User: The target is a chalcone isomerase domain-containing protein from Vibrio: MVGQATLSWFWLDIYASQLRTPDGHYQQDSDVTPHPVALEIRYLRDISREQLLEATQDQWHKLGYDASRSEAWLDALTRMMPNVKAGERLVYVSDGVTGQMYYFTQQGKQRLLGTVADEAMNDAFLSIWLSPKTEYPKLRNQLIGMNR

The starting design is a 71-residue minibinder: NPVDEEEYAEEAKEELKKNPDADAVMEKAIKKFGEAAEADEDLSEEEIKKRMLKLQEILFQIYLEYKKDNQ

Predicted starting complex, target first:
Amino acid sequence: MVGQATLSWFWLDIYASQLRTPDGHYQQDSDVTPHPVALEIRYLRDISREQLLEATQDQWHKLGYDASRSEAWLDALTRMMPNVKAGERLVYVSDGVTGQMYYFTQQGKQRLLGTVADEAMNDAFLSIWLSPKTEYPKLRNQLIGMNR
Amino acid sequence: NPVDEEEYAEEAKEELKKNPDADAVMEKAIKKFGEAAEADEDLSEEEIKKRMLKLQEILFQIYLEYKKDNQ
């Protein structure tokens, strides 16, 4: 495990996150995924499928991604995103180029939701948490093991 | 004396119609409620915390709907 952090809105904890790599270290060069990573999101509140997609679109907009490209990426996510309940997890596993989205029920039952085959989309999705330009720099620092 | 989470949340929802800075509106609503709750000598610290969390749950849903409608 490289690091872990909780995303909160005022006093509300929204989700707990963990970043894992094969050797337990994360090193970003020019690419947010220079090596394999796994990002686990454990939801602490119920979030609808539509809310997940809207949050992703909002974050891609804030990161400066082109609207037509990010709309295509959002269409791909639309085919895989579920409603999530408190206690459920989404786990994104990337080899550095592509990724696979997993869902875990409250009981821990695993389901593969889909694959991100486009490298630009893989990088853009992980950039929400791992980019130096992320809206949540404290969250990023905790996830990548820079606890200050 | 009723310190009412739903009343403060409705006031914030109305304020969003006039002030597009949703973060500022939510922060002000939470602060205003917290000050009113602490001024009520009949409320314990534990009860104030519970009601603050309830307010913030309501505000979070308003915030999400606002972001959806204004994208």

How does it sit?

Model: The binder's second and third helices cover a hydrophobic stretch of the target: Trp9, Phe10, Trp11, Leu12 and Ile14. The third also pairs with the target's Arg45 and reaches a polar helix bearing Gln51 and Glu54. Every structure and outcome here is computed, with no binding measurements behind it.

User: The binder's Leu53 rests on the target's Trp11. Is binding gained or reduced with lysine in place of Leu53?

Model: Reduced, by prediction. Lysine finds no steady partner, and although the binder's Lys68 gains a salt bridge to the target's Glu50, that apparently cannot make up for lost hydrophobic packing.

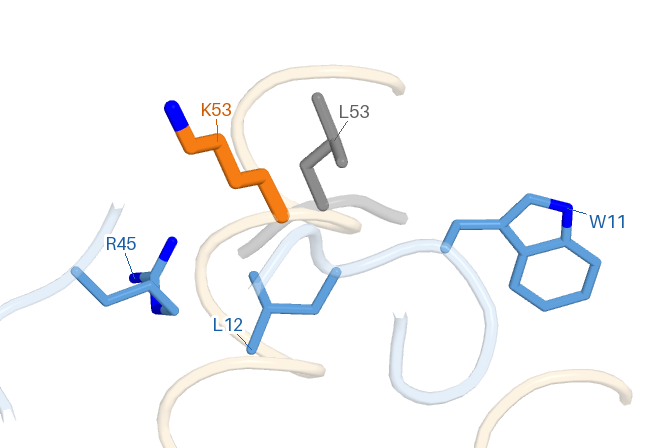
Lysine in place of Leu53 near the target's Trp11, Leu12 and Arg45, with the old side chain gray, the new orange and target residues blue. Dashes in these pictures mark polar contacts in a single prediction; the description keeps to bonds found in a majority of the models.

User: Next come isoleucine in place of Glu27, valine in place of Gln56 and methionine in place of Leu59. The originals touch the target's Phe10, Trp11 with Leu12, and Trp9, respectively. Does this variant show enhanced affinity?

Model: No, predicted affinity is greatly diminished, and no reliable pose emerges. Valine cannot reproduce Gln56's hydrogen bond to the target's Trp11 backbone, a plausible cause, though the three replacements are inseparable here.

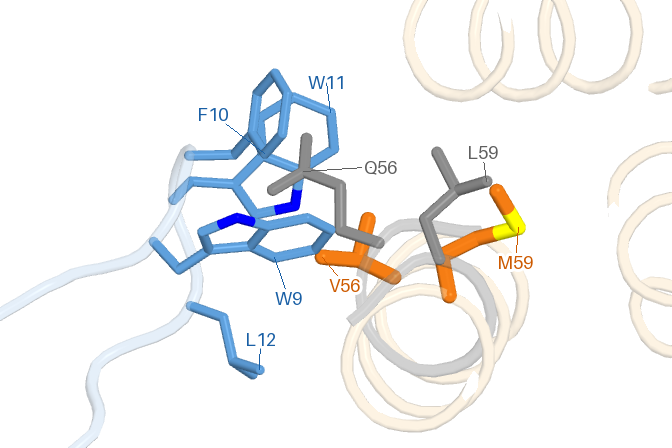
Valine at 56 and methionine at 59, with the target's Trp9, Phe10, Trp11 and Leu12.

User: Phe60 packs against the target's Trp9, Leu12 and Ile14, and Leu64 against its Gln51. How does a variant with serine in place of Phe60 and tyrosine in place of Leu64 fare?

Model: It is predicted to fare far worse, with no trustworthy placement. Small, polar serine probably leaves a hydrophobic hollow unfilled, but tyrosine may contribute too.

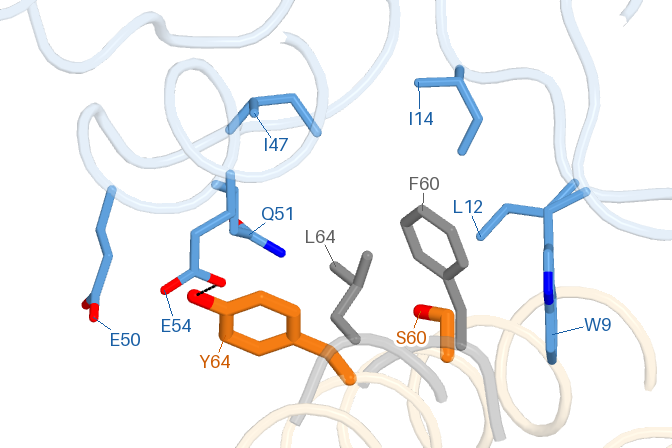
Serine at 60 and tyrosine at 64, with target residues including Trp9, Leu12, Ile14 and Gln51.

User: Gln61 only grazes the target's Gln51. Does arginine in place of Gln61 make the association less stable?

Model: No, the modelled association becomes more stable, making this the running best. Arginine hydrogen-bonds to the backbone of the target's Asp46, and the binder's Phe60 now also meets the target's Ile47. The longer side chain may anchor this edge of the interface.

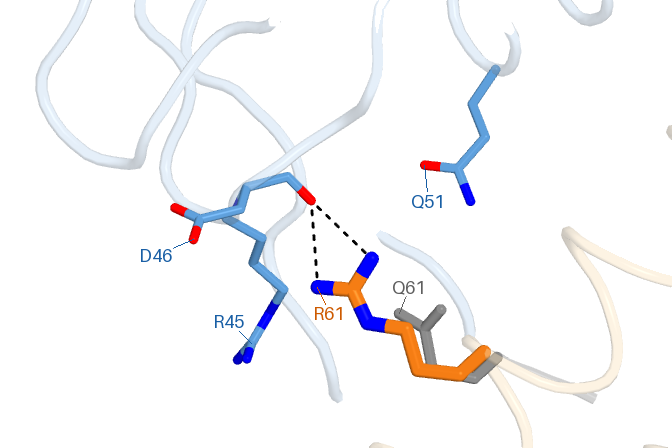
Arginine in place of Gln61, with the target's Arg45, Asp46 and Gln51.

User: Phe60 now touches four target residues. Rank leucine in place of Phe60 against the running best: which binds more strongly?

Model: The running best, in the predictions. Leucine keeps the target's Trp9 and Leu12 but loses Ile14 and Ile47, suggesting it is too small to span the patch.

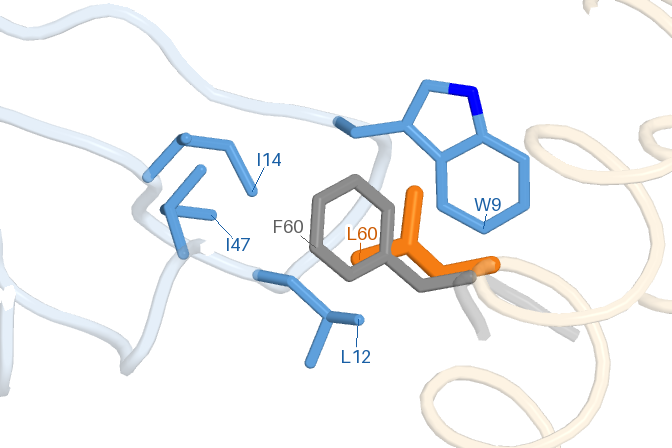
Leucine in place of Phe60, with the target's Trp9, Leu12, Ile14 and Ile47.

User: Lys67 forms a salt bridge with the target's Asp58, close to its like-charged Lys62. Would histidine in place of Lys67 leave the binder binding any differently?

Model: Yes, it is expected to bind more weakly. Histidine packs against Asp58 and hydrogen-bonds to it, but a mostly neutral ring probably offers that acid less than a full positive charge.

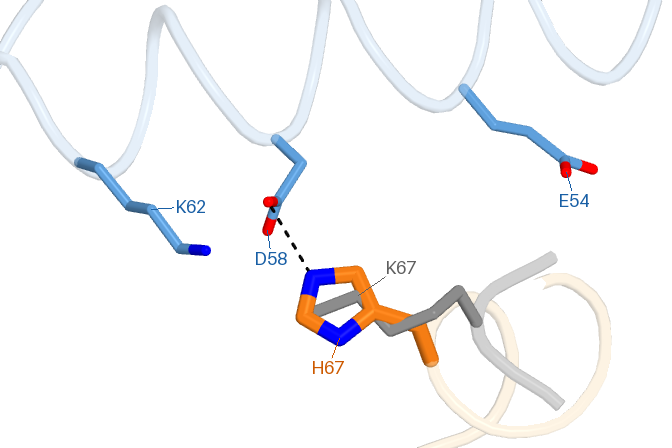
Histidine in place of Lys67, with the target's Glu54, Asp58 and Lys62.

User: Lys49 brushes the target's Trp11, Glu57 touches its Leu12 and pairs with its Arg45, and Gln71 hydrogen-bonds to its Glu54. Is binding gained or reduced with tryptophan in place of Lys49, glutamine in place of Glu57 and histidine in place of Gln71?

Model: Sharply reduced, by prediction, and the pose is uncertain. Neutralizing the salt bridge or adding bulk at 49 could each be responsible.

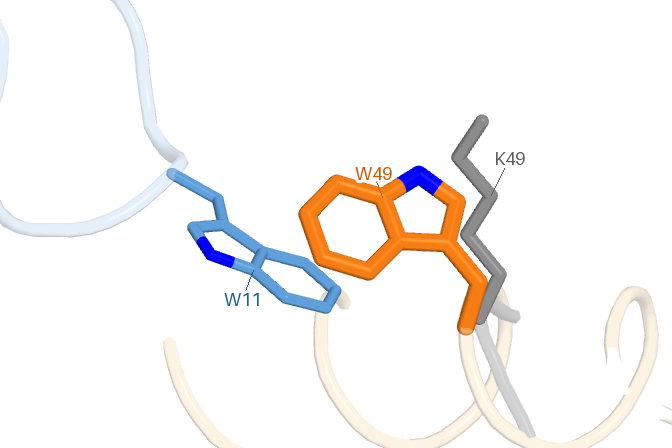
Tryptophan in place of Lys49 near the target's Trp11, with the variant laid onto the earlier design's pose.

User: Consider serine in place of Asn1, alanine in place of Glu27 and histidine in place of Gly34. Only Glu27 has a steady target contact, with Phe10. Is affinity enhanced over the running best?

Model: Yes, predicted affinity is enhanced, and all three carry forward. Serine stays clear, alanine still touches Phe10, and histidine packs on the target's Trp11. Added ring packing and less charge beside Phe10 could both help, though neither is isolated.

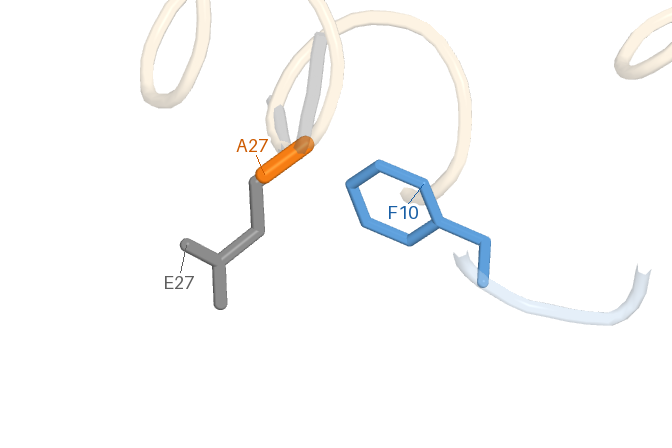
Alanine in place of Glu27, with the target's Phe10.

User: With Phe60 on the hydrophobic patch and Leu64 on the target's Gln51, how do tyrosine in place of Phe60 and phenylalanine in place of Leu64 fare together?

Model: They fare worse in the model. Phenylalanine spreads across the target's Glu50, Gln51 and Glu54, but tyrosine misses its Ile47, and the binder's Arg61 loses its hydrogen bond. The extra bulk may displace that edge.

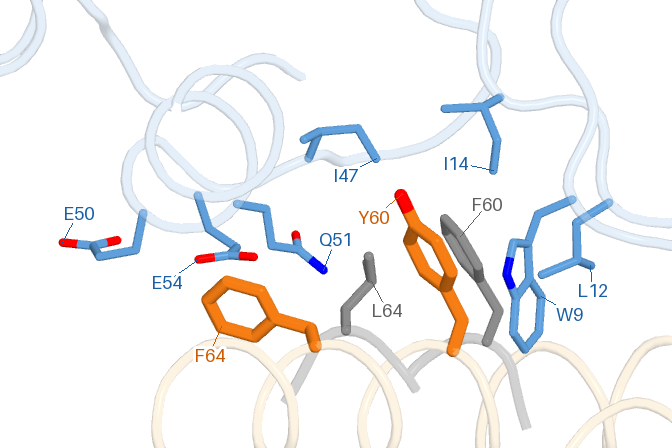
Tyrosine at 60 and phenylalanine at 64, with target residues including Trp9, Ile47, Gln51 and Glu54.

User: Lys49 has only a glancing contact with the target's Trp11. Does leucine in place of Lys49 make the association less stable?

Model: Yes, the computed association becomes much less stable. Leucine makes no steady contact, the binder's Leu53 leaves Trp11, and its Glu57 leaves the target's Leu12. That hints at a shifted helix, but Lys49's own contacts don't explain so large an effect.

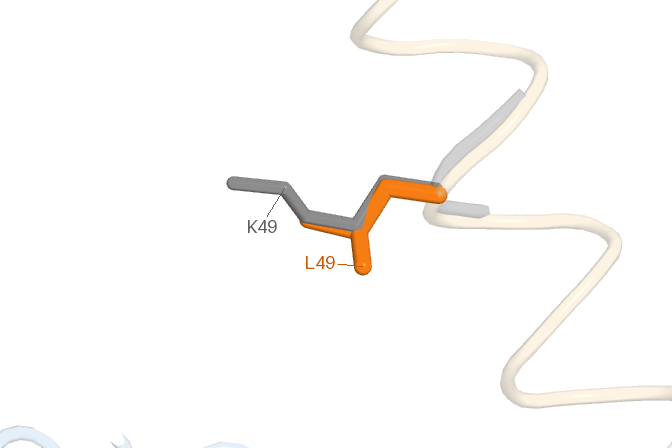
Leucine in place of Lys49, with the old binder laid onto the new pose and no target residue near enough to draw.

User: Ala22 has no steady target contact, while Lys68 lies against the target's Glu54. Rank proline in place of Ala22 plus valine in place of Lys68 against the running best.

Model: The variant appears stronger in the predictions and becomes the running best. Valine packs on the target's Glu50, Gln51 and Glu54, and the binder's Lys67 gains a salt bridge to that Glu54, although its Met26 leaves the target's Phe10. Compact valine may let the helices settle together, while proline, still without a partner, might stiffen the binder.

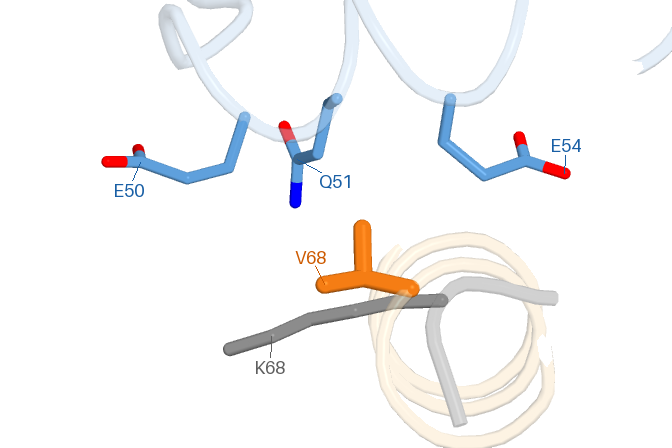
Valine in place of Lys68, with the target's Glu50, Gln51 and Glu54.

User: Would glutamate in place of each of the binder's Ala27, Asp42 and Lys54 change binding? Only Ala27 steadily touches the target, at Phe10.

Model: Yes, weaker binding is predicted. Glutamate at 27 still meets Phe10, the other two make no steady contact, and the binder's Phe60 adds the target's Arg45. The contacts give no clear explanation; extra negative charge is one possibility.

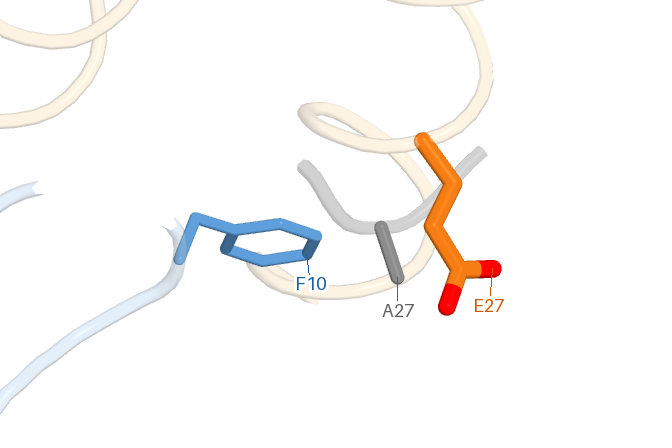
Glutamate in place of Ala27, with the target's Phe10.

User: Ile30, Leu53 and Leu59 cover the target's Phe10, Trp11 and Trp9, respectively. Is binding gained or reduced with leucine in place of Ile30, threonine in place of Leu53 and tyrosine in place of Leu59?

Model: Greatly reduced, by prediction. Leucine reaches Phe10 and Trp11, and tyrosine keeps Trp9, but threonine merely brushes the target's Leu12. The binder's His34 and Met52 leave Trp11, and its Tyr63 leaves Trp9. New contacts from its Asp23 and Met26 apparently cannot offset the disrupted tryptophan packing.

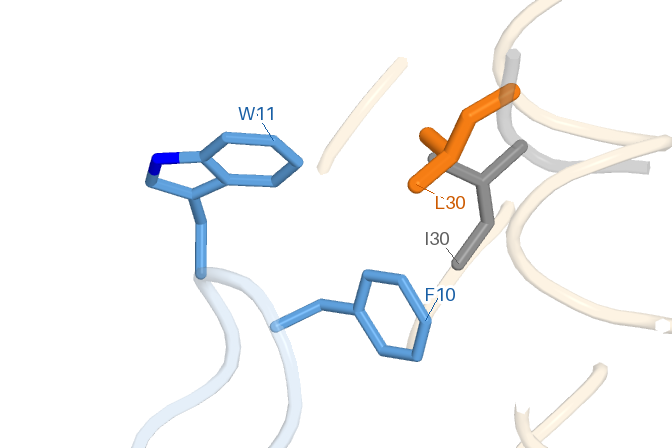
Leucine in place of Ile30 near the target's Phe10 and Trp11, with the old binder laid onto the new pose.

User: Glu57 meets the target's Leu12 and Arg45, while Glu65 skims its Gln51. Do valine in place of Glu57 and asparagine in place of Glu65 enhance affinity?

Model: No, modelled affinity is diminished. Asparagine hydrogen-bonds to Gln51 and valine keeps Leu12, but the Arg45 salt bridge disappears, and the binder's His34 and Leu53 leave the target's Trp11. The bridge may help hold the helix in position.

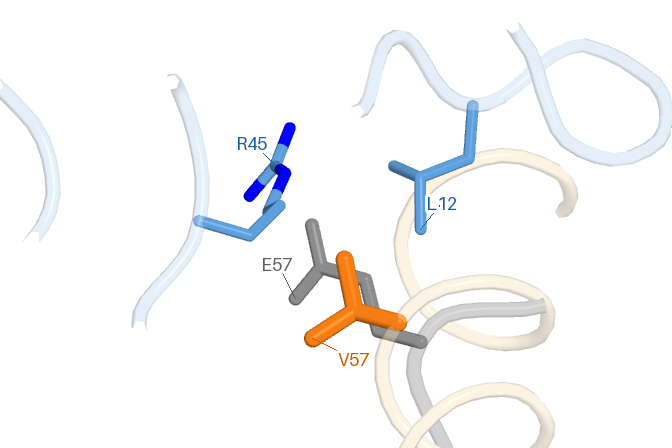
Valine in place of Glu57, with the target's Leu12 and Arg45.

User: The binder's last residue, Gln71, leans on the target's Glu54. How does asparagine in place of Gln71 fare?

Model: About equally, by prediction, and glutamine stays. Asparagine keeps that contact and adds a hydrogen bond to the target's Gln57, which may be worth little at a flexible chain end.

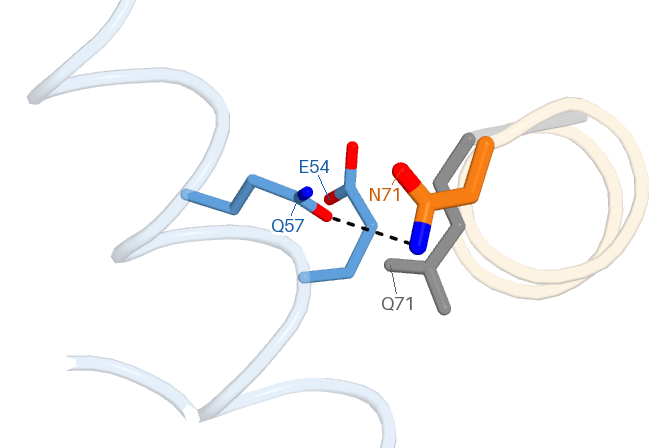
Asparagine in place of Gln71, with the target's Glu54 and Gln57.

User: Leu59 packs against the target's Trp9. Does tyrosine in place of Leu59, alone, make the association less stable?

Model: Yes, it is predicted to be less stable. Tyrosine hardly touches Trp9, the binder's Tyr63 leaves that ring, and its His34 and Leu53 leave the target's Trp11. Despite gains elsewhere, including a hydrogen bond from the binder's Asp23 to Trp9, the larger side chain seems to upset the fit.

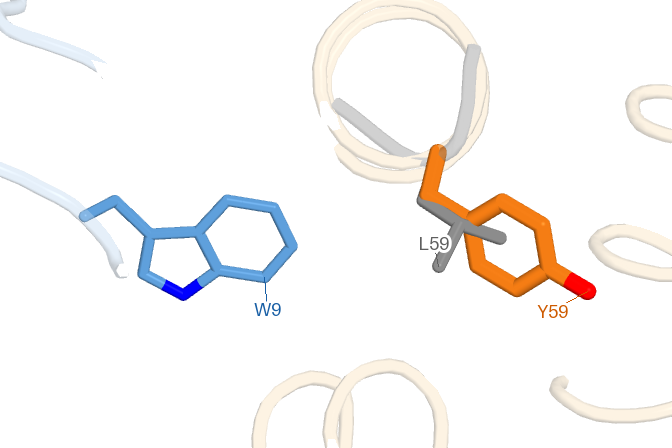
Tyrosine in place of Leu59, with the target's Trp9.

User: Ile30 touches the target's Phe10, and His34 and Met52 its Trp11. Rank histidine in place of Ile30, glutamate in place of His34 and isoleucine in place of Met52, together, against the running best.

Model: The running best is predicted to bind more strongly. Histidine and isoleucine keep their positions' partners, but glutamate scarcely reaches Trp11. The binder's Ala27 loses Phe10 while its Gln56 picks it up. More polar side chains probably suit these aromatic rings less well.

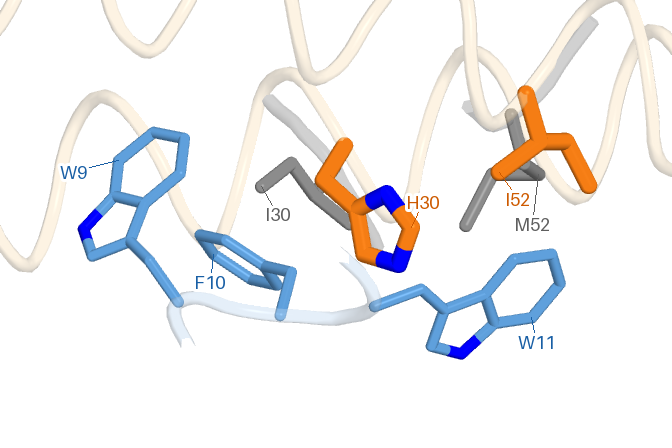
Histidine at 30 and isoleucine at 52, with the target's Trp9, Phe10 and Trp11.

User: Gln56 hydrogen-bonds to the target's Trp11 backbone, Leu59 touches its Trp9, and Lys67 pairs with its Glu54 and Asp58. Would leucine in place of Gln56, methionine in place of Leu59 and phenylalanine in place of Lys67 change binding?

Model: Yes, far weaker binding is predicted, with no dependable pose. The new side chains can supply neither the hydrogen bond nor the salt bridges, a likely reason, though methionine may share the cost.

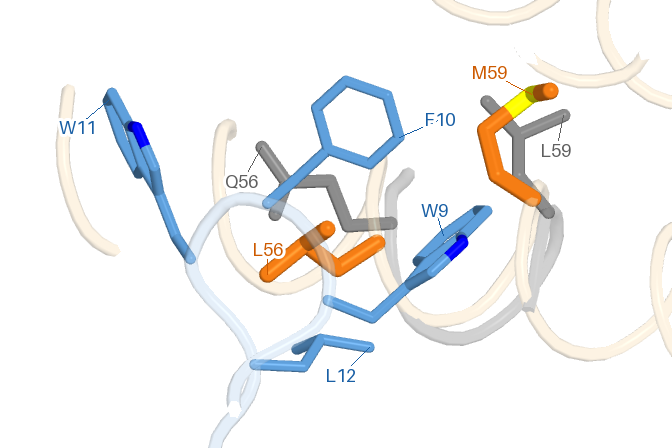
Leucine at 56 and methionine at 59 near the target's Trp9 to Leu12, with the variant laid onto the earlier design's pose.

User: Leu53 meets the target's Trp11, Leu64 its Gln51, and Lys67 its Glu54 and Asp58. Is binding gained or reduced with alanine in place of Leu53, methionine in place of Leu64 and glutamate in place of Lys67?

Model: Heavily reduced, by prediction. Methionine adds the target's Ile47, but alanine loses Trp11, as do the binder's His34 and Met52. Glutamate sits near the like-charged Glu54. Repulsion and thinner packing probably combine.

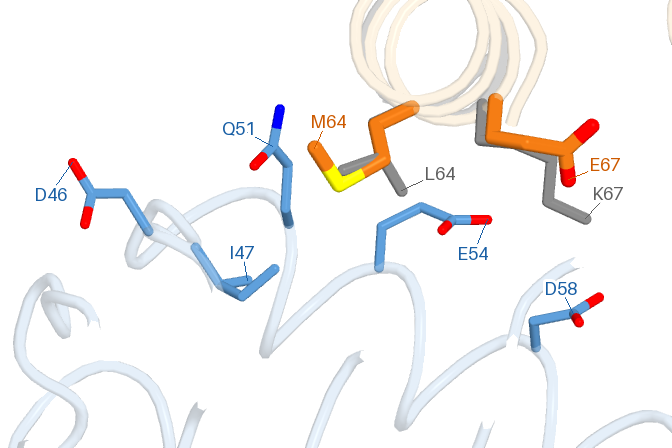
Glutamate at 67 and methionine at 64, with target residues including Ile47, Gln51, Glu54 and Asp58.

User: Which design is best overall?

Model: The one carrying Ser1, Pro22, Ala27, His34, Arg61 and Val68, predicted to bind far better than the start and with a confidently modelled interface: SPVDEEEYAEEAKEELKKNPDPDAVMAKAIKKFHEAAEADEDLSEEEIKKRMLKLQEILFRIYLEYKVDNQ

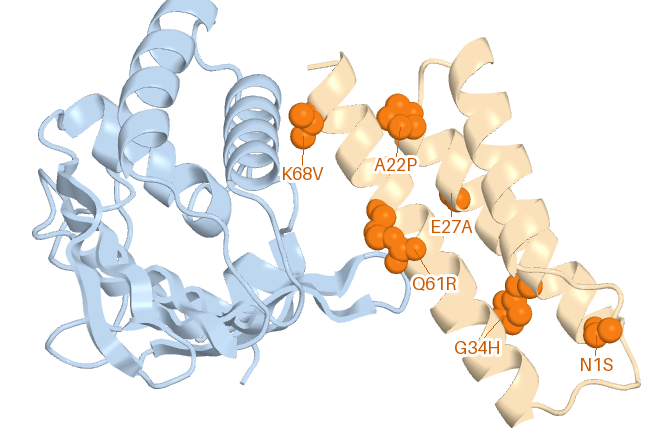
The final complex, with the target pale blue, the binder pale orange and side chains that differ from the start as orange spheres.

User: What does this target want from a binder?

Model: The predictions favor close, largely hydrophobic cover for its aromatic stretch. The binder's Phe60 spans the target's Trp9, Leu12, Ile14 and Ile47. Its Met26, Leu59 and Tyr63 surround Trp9, Ala27 and Ile30 meet Phe10, and His34, Met52 and Leu53 meet Trp11.

They also favor matched polar groups: the binder's Gln56 for the Trp11 backbone, Glu57 for the target's Arg45, and Lys67 for its Glu54 and Asp58, with Leu64 and Val68 packing along that helix. Arginine is favored at 61, though its hydrogen bond is absent from the final model. Several of these preferences rest on grouped replacements.

The predictions argue against shrinking Phe60, putting tyrosine at 59, making 53 charged or small, and removing the charges at 57 and 67. They also favor keeping Lys49, despite how little it touches the target.